User: A phenylalanine sits among leucines and isoleucines on the helices of the target, a PIN domain-containing protein from Bacillota, with charged residues close by. The binder is a nanobody.

Target sequence: MRILIDTNVIMDIIQRREPFFADSYQAFRKAIENDVECLISASAATDIFYILRKAFQSAQKAKDRIEQLSQLVTFADVQSVDIHTALMRSMPDFEDAVVDAVAERNGASYILTRNIKDFAGSSVPAITPTEFLKK

Starting nanobody: QVQLQESGGGLVQAGGSLRLSCAASGSISSFSSNDWDRQAPGKQRELVATINSRGATDYADSVKGRFTISRDNAKNTVYLQMNSLKPEDTAVYYCNAEYNNLLWDRETYWGQGTQVTVSS

Predicted complex (target, then binder):
């Protein structure tokens, strides 16, 4: 099984964002321990770096976290075809439509996110960390 | 449980040098990073220098070229060599160590701090 993980879930874990940390952490840990293939979009890596560089006050510490992340997830390429697909989606936010397009092209079963409403109209179904833990 | 103890702080004239030491009660070779932070009165704690397990370093812009972080695994000690000190370097300096076994298995240990005062 493959899942695409939304940036906010990753940030919950890395930055220990309360009250979301426990469910996001346990959902991700469960996925890894059950050999679920975890994807994030490659464009999310630069967003994560930007947030972490500011939080840690260090590019090296941000890079170290990206390297740790790369040992657990696959950075899925974002291709021009994903942009074209996203433009055809009726979703609230274009960036989320691109995430959905990447997830669909990679055969993901779910998009793991806290923000289910942001994925209304997505091709790949959205699931929360809490819902994923019930599986 | 690892304990960290800073030493080497004190009063120094502007342009002078100090070397801070952070002695660990256990092996430092297992830490994923060792940091020096500082906090001046009324300000937030800021990162000064960091070194990871592979020896890669990073520094705050305000101290680049003047400060050097290093580790001695045999002595279980992390150092901060501070040269060309300025009055704005006056702060309590804290060492910390991060034990990290991937993203989700992280522990951070802090020292009690050592005062550095740079007079003009």
């Amino acid at each position: 099984m493959r899942i695409l993980i939304d940036t906010n879930v990753i940030m919950d874990i890395i930055q220990r964002r309360e009250p979301f940390f426990a469910d996001s952490y346990q959902a991700f840990r469960k996925a890894i321990e059950n050999d679920v293939e975890c994807l994030i979009s490659a464009s999310a890596a630069t967003d994560i770096f930007y947030i972490l560089r500011k939080a840690f006050q260090s590019a090296q510490k941000a890079k170290d976290r990206i390297e740790q992340l790369s040992q657990l997830v696959t950075f899925a390429d974002v291709q021009s075809v994903d942009i074209h697909t996203a433009l055809m989606r009726s979703m609230p936010d274009f960036e989320d439509a691109v995430v959905d397009a990447v997830a669909e092209r990679n055969g993901a079963s779910y998009i793991l996110t806290r923000n289910i409403k942001d994925f209304a109209g997505s091709s790949v179904p959205a699931i929360t960390p809490t819902e994923f833990l019930k599986k | 449980q690892v304990q960290l103890q800073e030493s080497g702080g004190g009063l120094v004239q502007a342009g002078g040098s100090l070397r801070l030491s952070c002695a660990a009660s256990g092996s430092i070779s297992s830490f994923s990073s060792n940091d020096w932070d500082r906090q001046a009165p009324g300000k937030q704690r800021e990162l000064v220098a960091t070194i990871n397990s592979r020896g890669a370093t990073d520094y705050a812009d305000s101290v680049k070229g003047r400060f050097t972080i290093s580790r001695d695994n045999a002595k279980n000690t992390v150092y901060l060599q501070m040269n060309s000190l300025k009055p704005e370097d006056t702060a309590v300096y804290y060492c910390n160590a991060e034990y990290n076994n991937l993203l989700w298995d992280r522990e951070t240990y802090w020292g009690q701090g050592t005062q550095v005062t740079v007079s003009s």

How do they meet?

Model: Every structure and outcome here is computed, not measured. Numbering runs sequentially along each chain, with no antibody scheme. The binder's CDR3 covers the hydrophobic patch around target Phe28, while CDR1, CDR2 and framework Leu47 meet the polar stretch from target Gln57 to Glu67. Each trial is compared with the working design, the best so far.

User: Categorise Y99Q in CDR3: affinity-enhancing, affinity-reducing or affinity-neutral.

Model: Predicted affinity-neutral. Neither tyrosine nor glutamine keeps up any contact with the target, so the interface appears to have little use for this aromatic ring. The starting sequence remains the working design.

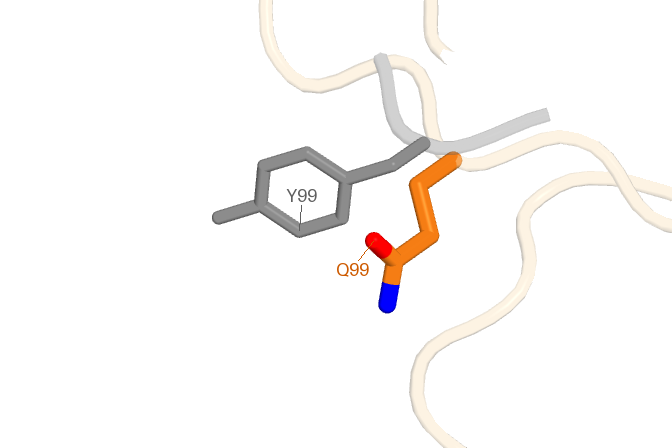
Y99Q has no target residue near enough to draw; close-ups show old side chains in gray, new ones in orange and target residues in blue. The close-ups each come from a single predicted structure, whose polar contacts are dashed; the text counts only contacts that most of the models share.

User: Characterise the effect of N100S+L103W, both in CDR3.

Model: Neutral: predicted binding is about the same, and the pair is not kept. Binder Asn100 only grazes target Arg65 and Gln68, whereas serine hydrogen-bonds to Gln68. Binder Leu103 nestles against target Ile14, Phe28, Leu69 and Leu72; the bulkier tryptophan lies against Arg29, Ile32 and Glu33 instead. Gains and losses may cancel.

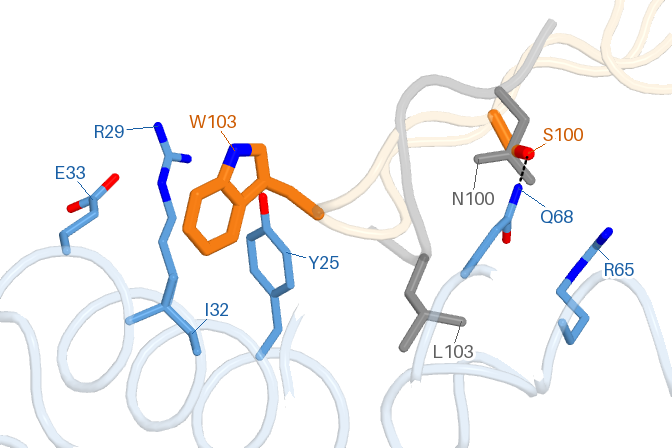
N100S+L103W, with the old binder overlaid on the new pose, beside target Tyr25, Arg29, Ile32, Glu33, Arg65 and Gln68.

User: Is T50V+R54G in CDR2 a help, a hindrance or neither?

Model: A predicted hindrance, so it is dropped. Valine rests against target Lys61 just as threonine does, but glycine gives up the salt bridge from binder Arg54 to target Glu67. That loss is the likelier cause, though neither substitution is tested alone.

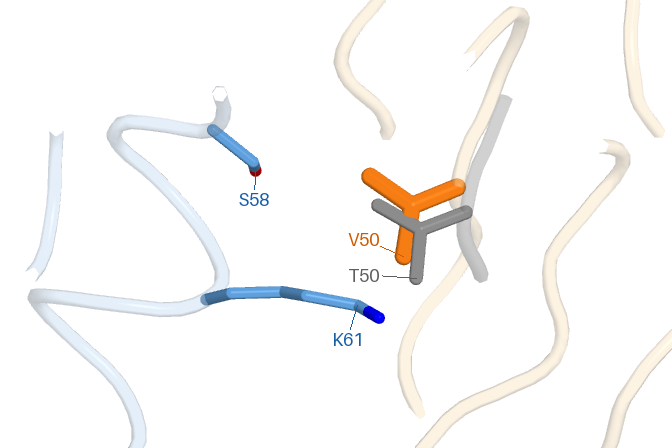
T50V beside target Ser58 and Lys61.

User: True or false: D58Y in CDR2 would favor binding.

Model: False; it is predicted to disfavor binding heavily and is discarded. Binder Asp58 hydrogen-bonds to target Ser58 and to the backbone of Ala59 and Gln60. With tyrosine, no reliable complex emerges. A large ring probably cannot reproduce the way a compact carboxylate caps the start of that helix.

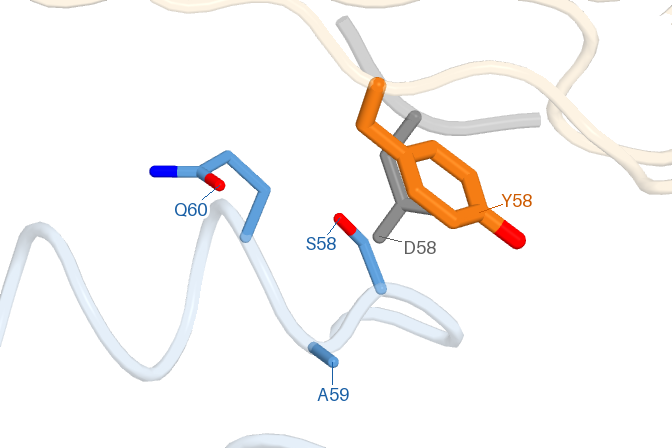
D58Y beside target Ser58, Ala59 and Gln60.

User: How would you categorise E98Q+N100H+L102I+L103A, all in CDR3?

Model: Strongly affinity-reducing in the prediction, and not kept. Binder Gln98 loses glutamate's salt bridge to target Arg65, and Ile102 has a weaker hold on target Leu72. Binder Ala103 touches target Tyr25 but abandons leucine's hydrophobic cluster. Binder His100 settles against target Arg65 and Gln68, and binder Trp104 adds target Ile13, Ile14 and Leu69, apparently without compensating. No single substitution can be blamed.

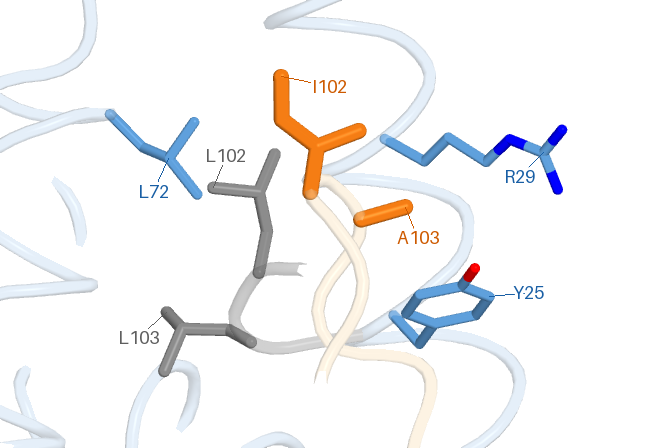
L102I+L103A, with the old binder overlaid on the new pose, beside target Tyr25, Arg29 and Leu72.

User: What effect does N100R have?

Model: Unfavorable: predicted binding suffers, so Asn100 stays. Asparagine brushes target Arg65 and Gln68, while arginine finds no lasting partner. Extra positive charge near Arg65 may be unwelcome, although so small a contact change does not settle the cause.

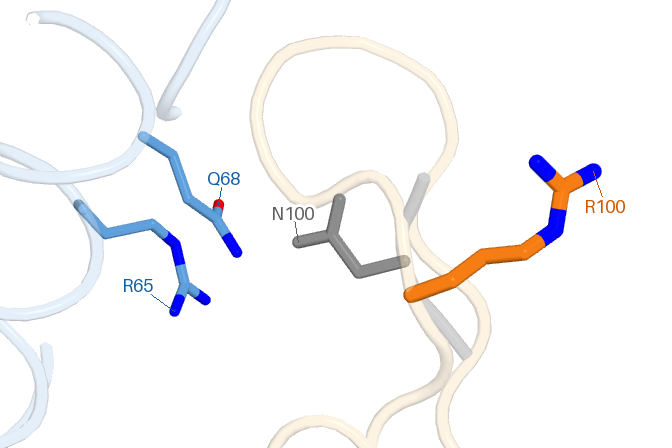
N100R beside target Arg65 and Gln68.

User: Your verdict on R54K: help, hindrance or neither?

Model: Neither, as modelled. Lysine preserves the salt bridge to target Glu67, suggesting that either positive side chain serves. Binder Asn100 also gains a backbone hydrogen bond with target Gln68, to no evident benefit. Arg54 stays.

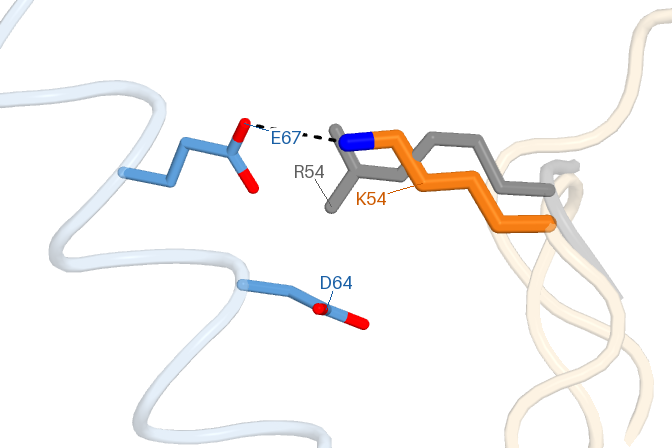
R54K beside target Asp64 and Glu67.

User: True or false: R106N in CDR3 would favor binding.

Model: False; predicted binding is essentially unaffected, and it is not adopted. Binder Arg106 hydrogen-bonds to the backbone of target Ile14 but sits near the like charges of target Arg16 and Arg65. Asparagine only skims those arginines. Relief from repulsion may be offset by losing that hydrogen bond and the salt bridge from binder Glu98 to Arg65.

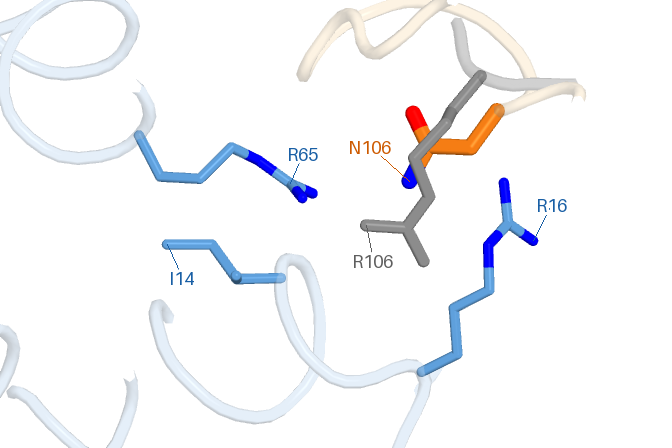
R106N beside target Ile14, Arg16 and Arg65.

User: Which category fits A56I+R106T, in CDR2 and CDR3?

Model: Predicted affinity-enhancing, and this becomes the working design. Binder Ile56 leans on target Gln60 as alanine does, with more surface to offer. Binder Thr106 gives up arginine's hydrogen bond and removes its charge, lightly touching target Arg65. Binder Trp104 gains target Ile13, while binder Leu103 leaves target Leu72. Better packing and less repulsion are both plausible, but their shares cannot be separated.

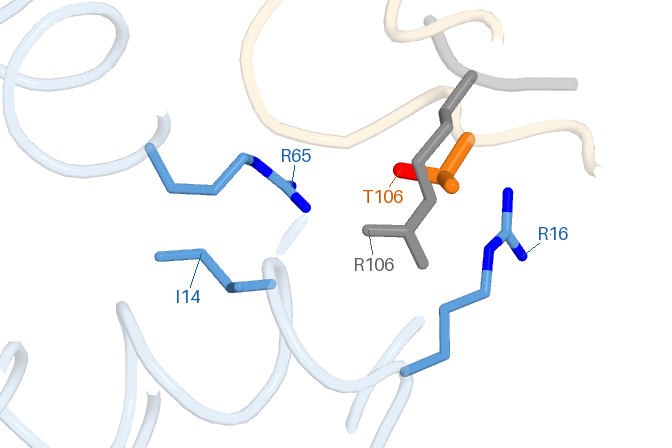
R106T beside target Ile14, Arg16 and Arg65.

User: Characterise F31L in CDR1.

Model: Neutral: computed binding hardly moves, and Phe31 stays. Neither side chain engages the target. Binder Leu103 regains target Leu72, but that makes no apparent difference.

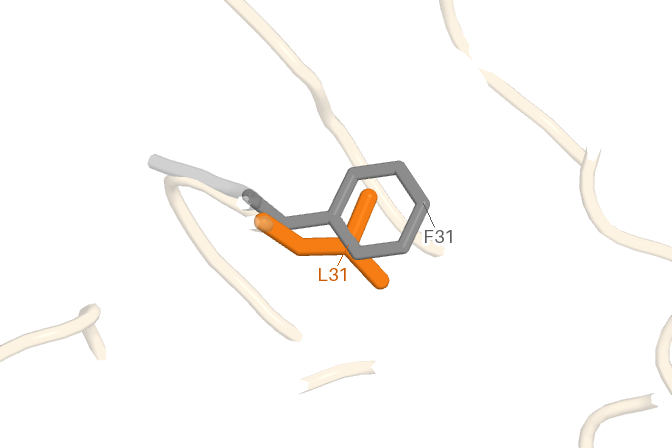
F31L, with no target residue close enough to draw.

User: Does S33R in CDR1 help, hinder or do neither?

Model: It is predicted to hinder and is left out. Serine just grazes target Lys61, while arginine lies against it and forms a salt bridge with target Asp64. Those contacts look like gains and do not explain the result. Placing a positive charge beside Lys61 might carry a cost.

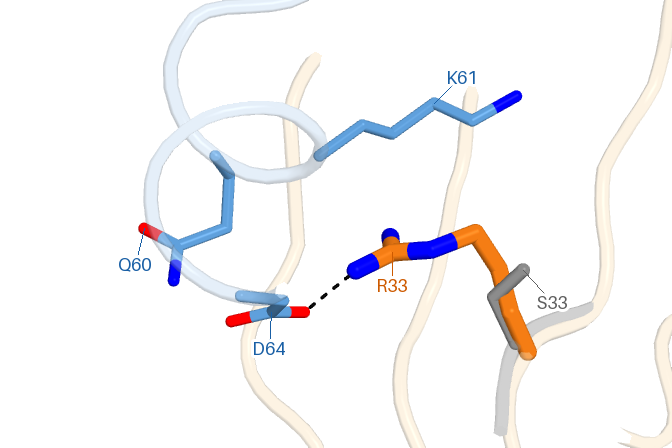
S33R beside target Gln60, Lys61 and Asp64.

User: True or false: D58N would favor binding.

Model: False; predicted binding falls sharply, so Asp58 stays. Aspartate bonds to target Ser58 and the Ala59 and Gln60 backbone, while the asparagine variant yields no trustworthy placement. Asparagine is nearly the same size, but loses the charge and turns one acceptor into a donor. Together with D58Y, this suggests the carboxylate itself matters.

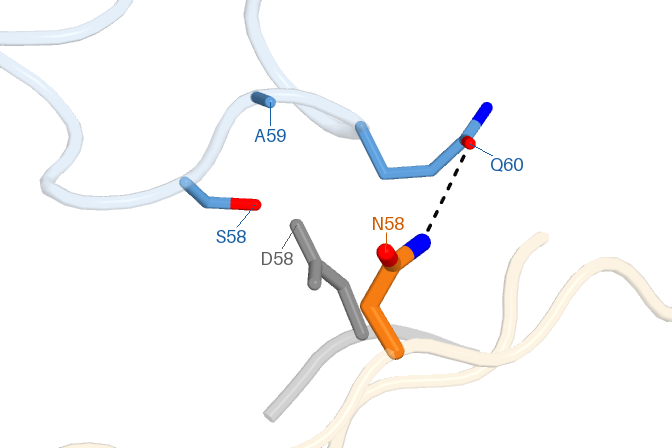
D58N beside target Ser58, Ala59 and Gln60.

User: Categorise W104L in CDR3.

Model: Affinity-enhancing by prediction, and it joins the working design. Tryptophan contacts target Ile13, Tyr25, Phe28 and Leu72. Leucine sits among Ile10, Ile14, Phe28, Gln68, Leu69 and Leu72, and the backbone hydrogen bond switches from target Arg16 to Arg65. Binder Leu103 moves off target Ile14 and Leu69 onto Tyr25, Phe28 and Arg29. The smaller side chain seems to fit further into the hydrophobic groove, letting its neighbor cover the rim.

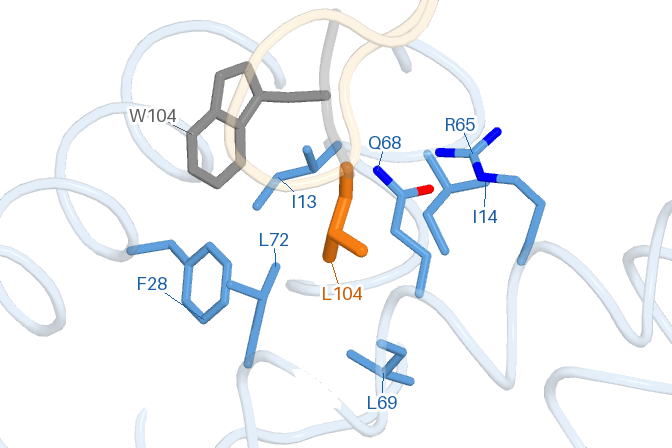
W104L beside target Ile13, Ile14, Phe28, Arg65, Gln68, Leu69 and Leu72.

User: What is the effect of Y99Q on this working design?

Model: Neutral: predicted binding is much the same, and Tyr99 stays. Even with the neighboring contacts rearranged, neither residue has a stable partner on the target.

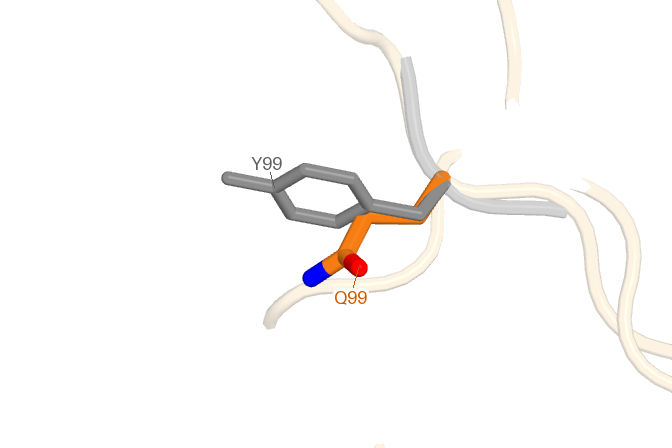
Y99Q, with no target residue within drawing range.

User: Is D35P+E98D+N100E+T106S, spanning CDR1 and CDR3, a help, a hindrance or neither?

Model: A large predicted hindrance, and it is discarded. In the working design, binder Asp35 and Glu98 both form salt bridges with target Lys61, while binder Asn100 and Thr106 touch the target only lightly. The variant has no dependable docked structure, so its contacts cannot be read. Proline removes a charge and could distort the binder's strand, but the cause is not isolated.

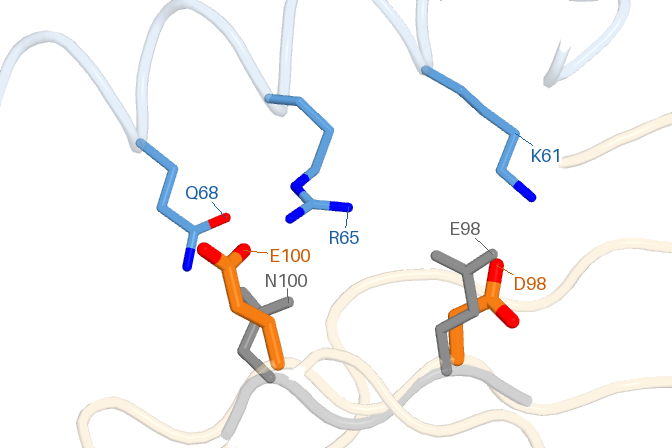
E98D+N100E, with the variant overlaid on the earlier design's pose, beside target Lys61, Arg65 and Gln68.

User: True or false: D35T+E98D+L102T+L104I would favor binding.

Model: False; the prediction is much worse, and the set is dropped. Binder Thr35 loses the salt bridge to target Lys61, although Asp98 keeps its own. Position 102 stays marginal, shifting from target Tyr25 to Leu72. Binder Ile104 remains in the groove but exchanges target Leu72 for Ile13, and binder Leu103 loses target Ile32 and Leu72. New contacts from binder Asp105 and Thr106 seem not to compensate. This trial and the previous one both replace Asp35 and shorten Glu98, making those changes suspects only.

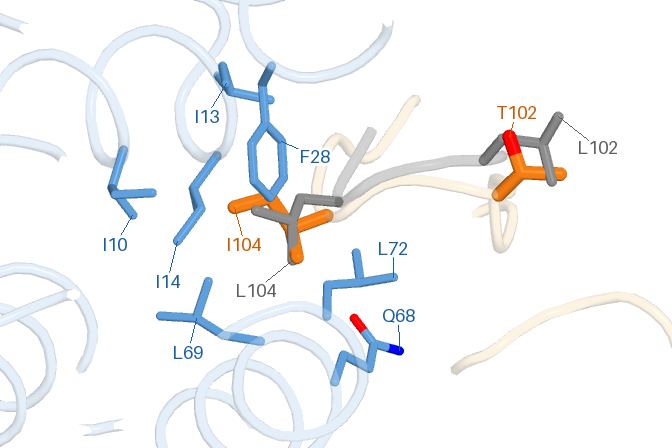
L102T+L104I beside target Ile10, Ile13, Ile14, Phe28, Gln68, Leu69 and Leu72.

User: Categorise N34M+N101Q+L102G+D105V, in CDR1 and CDR3.

Model: Predicted affinity-enhancing, and all are carried forward. Binder position 34 is off the interface either way, and Gln101 and Gly102 shed faint contacts with target Gln68 and Tyr25. Binder Val105 trades aspartate's salt bridge with target Arg16 for contact with the rings of Phe21 and Tyr25. Binder Thr106 gains hydrogen bonds with target Arg16 and Arg65, and binder Glu98 pairs with Arg65 again. Binder Leu103 loses target Leu72, and binder Leu104 loses target Gln68 and its bond to Arg65. Wider hydrophobic coverage is a reasonable explanation, but the credit belongs to the set.

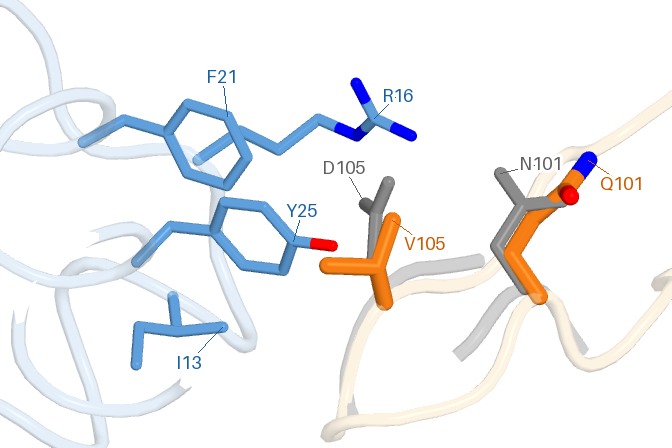
N101Q+D105V beside target Ile13, Arg16, Phe21 and Tyr25.

User: Characterise I56R in CDR2.

Model: Neutral: predicted binding is about level, so Ile56 stays. Arginine also lies against target Gln60, presumably using its aliphatic stem. Binder Asp58 adds close contact with target Ser58, while binder Arg54 loses a salt bridge to target Asp64.

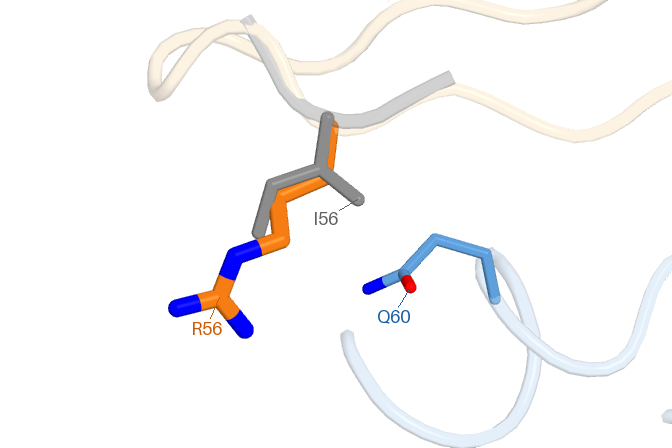
I56R beside target Gln60.

User: Which design comes out best overall?

Model: The one carrying N34M+A56I+N101Q+L102G+W104L+D105V+R106T. It is predicted to bind far better than the start, with a confidently modelled interface.

Final nanobody: QVQLQESGGGLVQAGGSLRLSCAASGSISSFSSMDWDRQAPGKQRELVATINSRGITDYADSVKGRFTISRDNAKNTVYLQMNSLKPEDTAVYYCNAEYNQGLLVTETYWGQGTQVTVSS

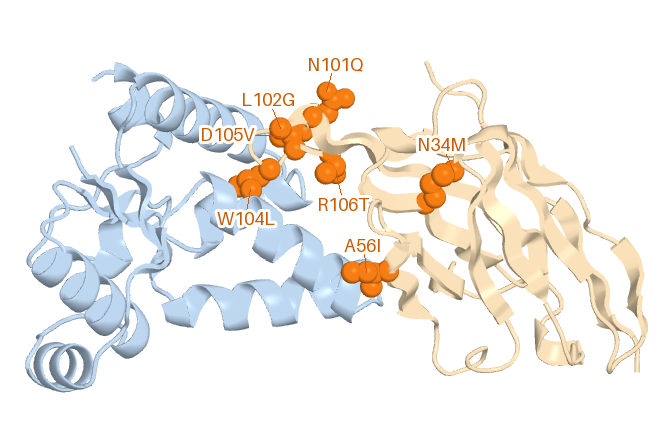
The whole final complex, with the target pale blue, the binder pale orange and side chains that differ from the start as orange spheres.

User: What does this target want from a binder?

Model: The predictions favor a hydrophobic CDR3 tip alongside well-matched polar anchors. Binder Leu104 fills the groove of target Ile10, Ile14, Phe28, Leu69 and Leu72, where leucine outperforms tryptophan. Binder Leu103 covers target Tyr25, Phe28, Arg29 and Ile32, and binder Val105 meets target Phe21 and Tyr25.

On the polar side, they most clearly favor aspartate at binder position 58, bonded to target Ser58 and the backbone beyond it. Arginine or lysine suits binder position 54, opposite target Glu67. Acidic binder residues Asp35, Glu98 and Glu107 complement target Lys61, Arg65 and Arg16 respectively, with uncharged binder Thr106 bonding to both arginines, though these roles are not individually established. Binder Leu47 against target Gln57 and binder Asn52 bonded to target Asp64 are untested. Position 56 accepts isoleucine or arginine, and positions 31 and 99 tolerate the substitutions tried.

The predictions argue against replacing Asp58, even with asparagine, and against arginine at binder position 33 or 100. They also disfavor the combinations that strip away the charges at 35, 54 or 98, or shrink Leu103 to alanine.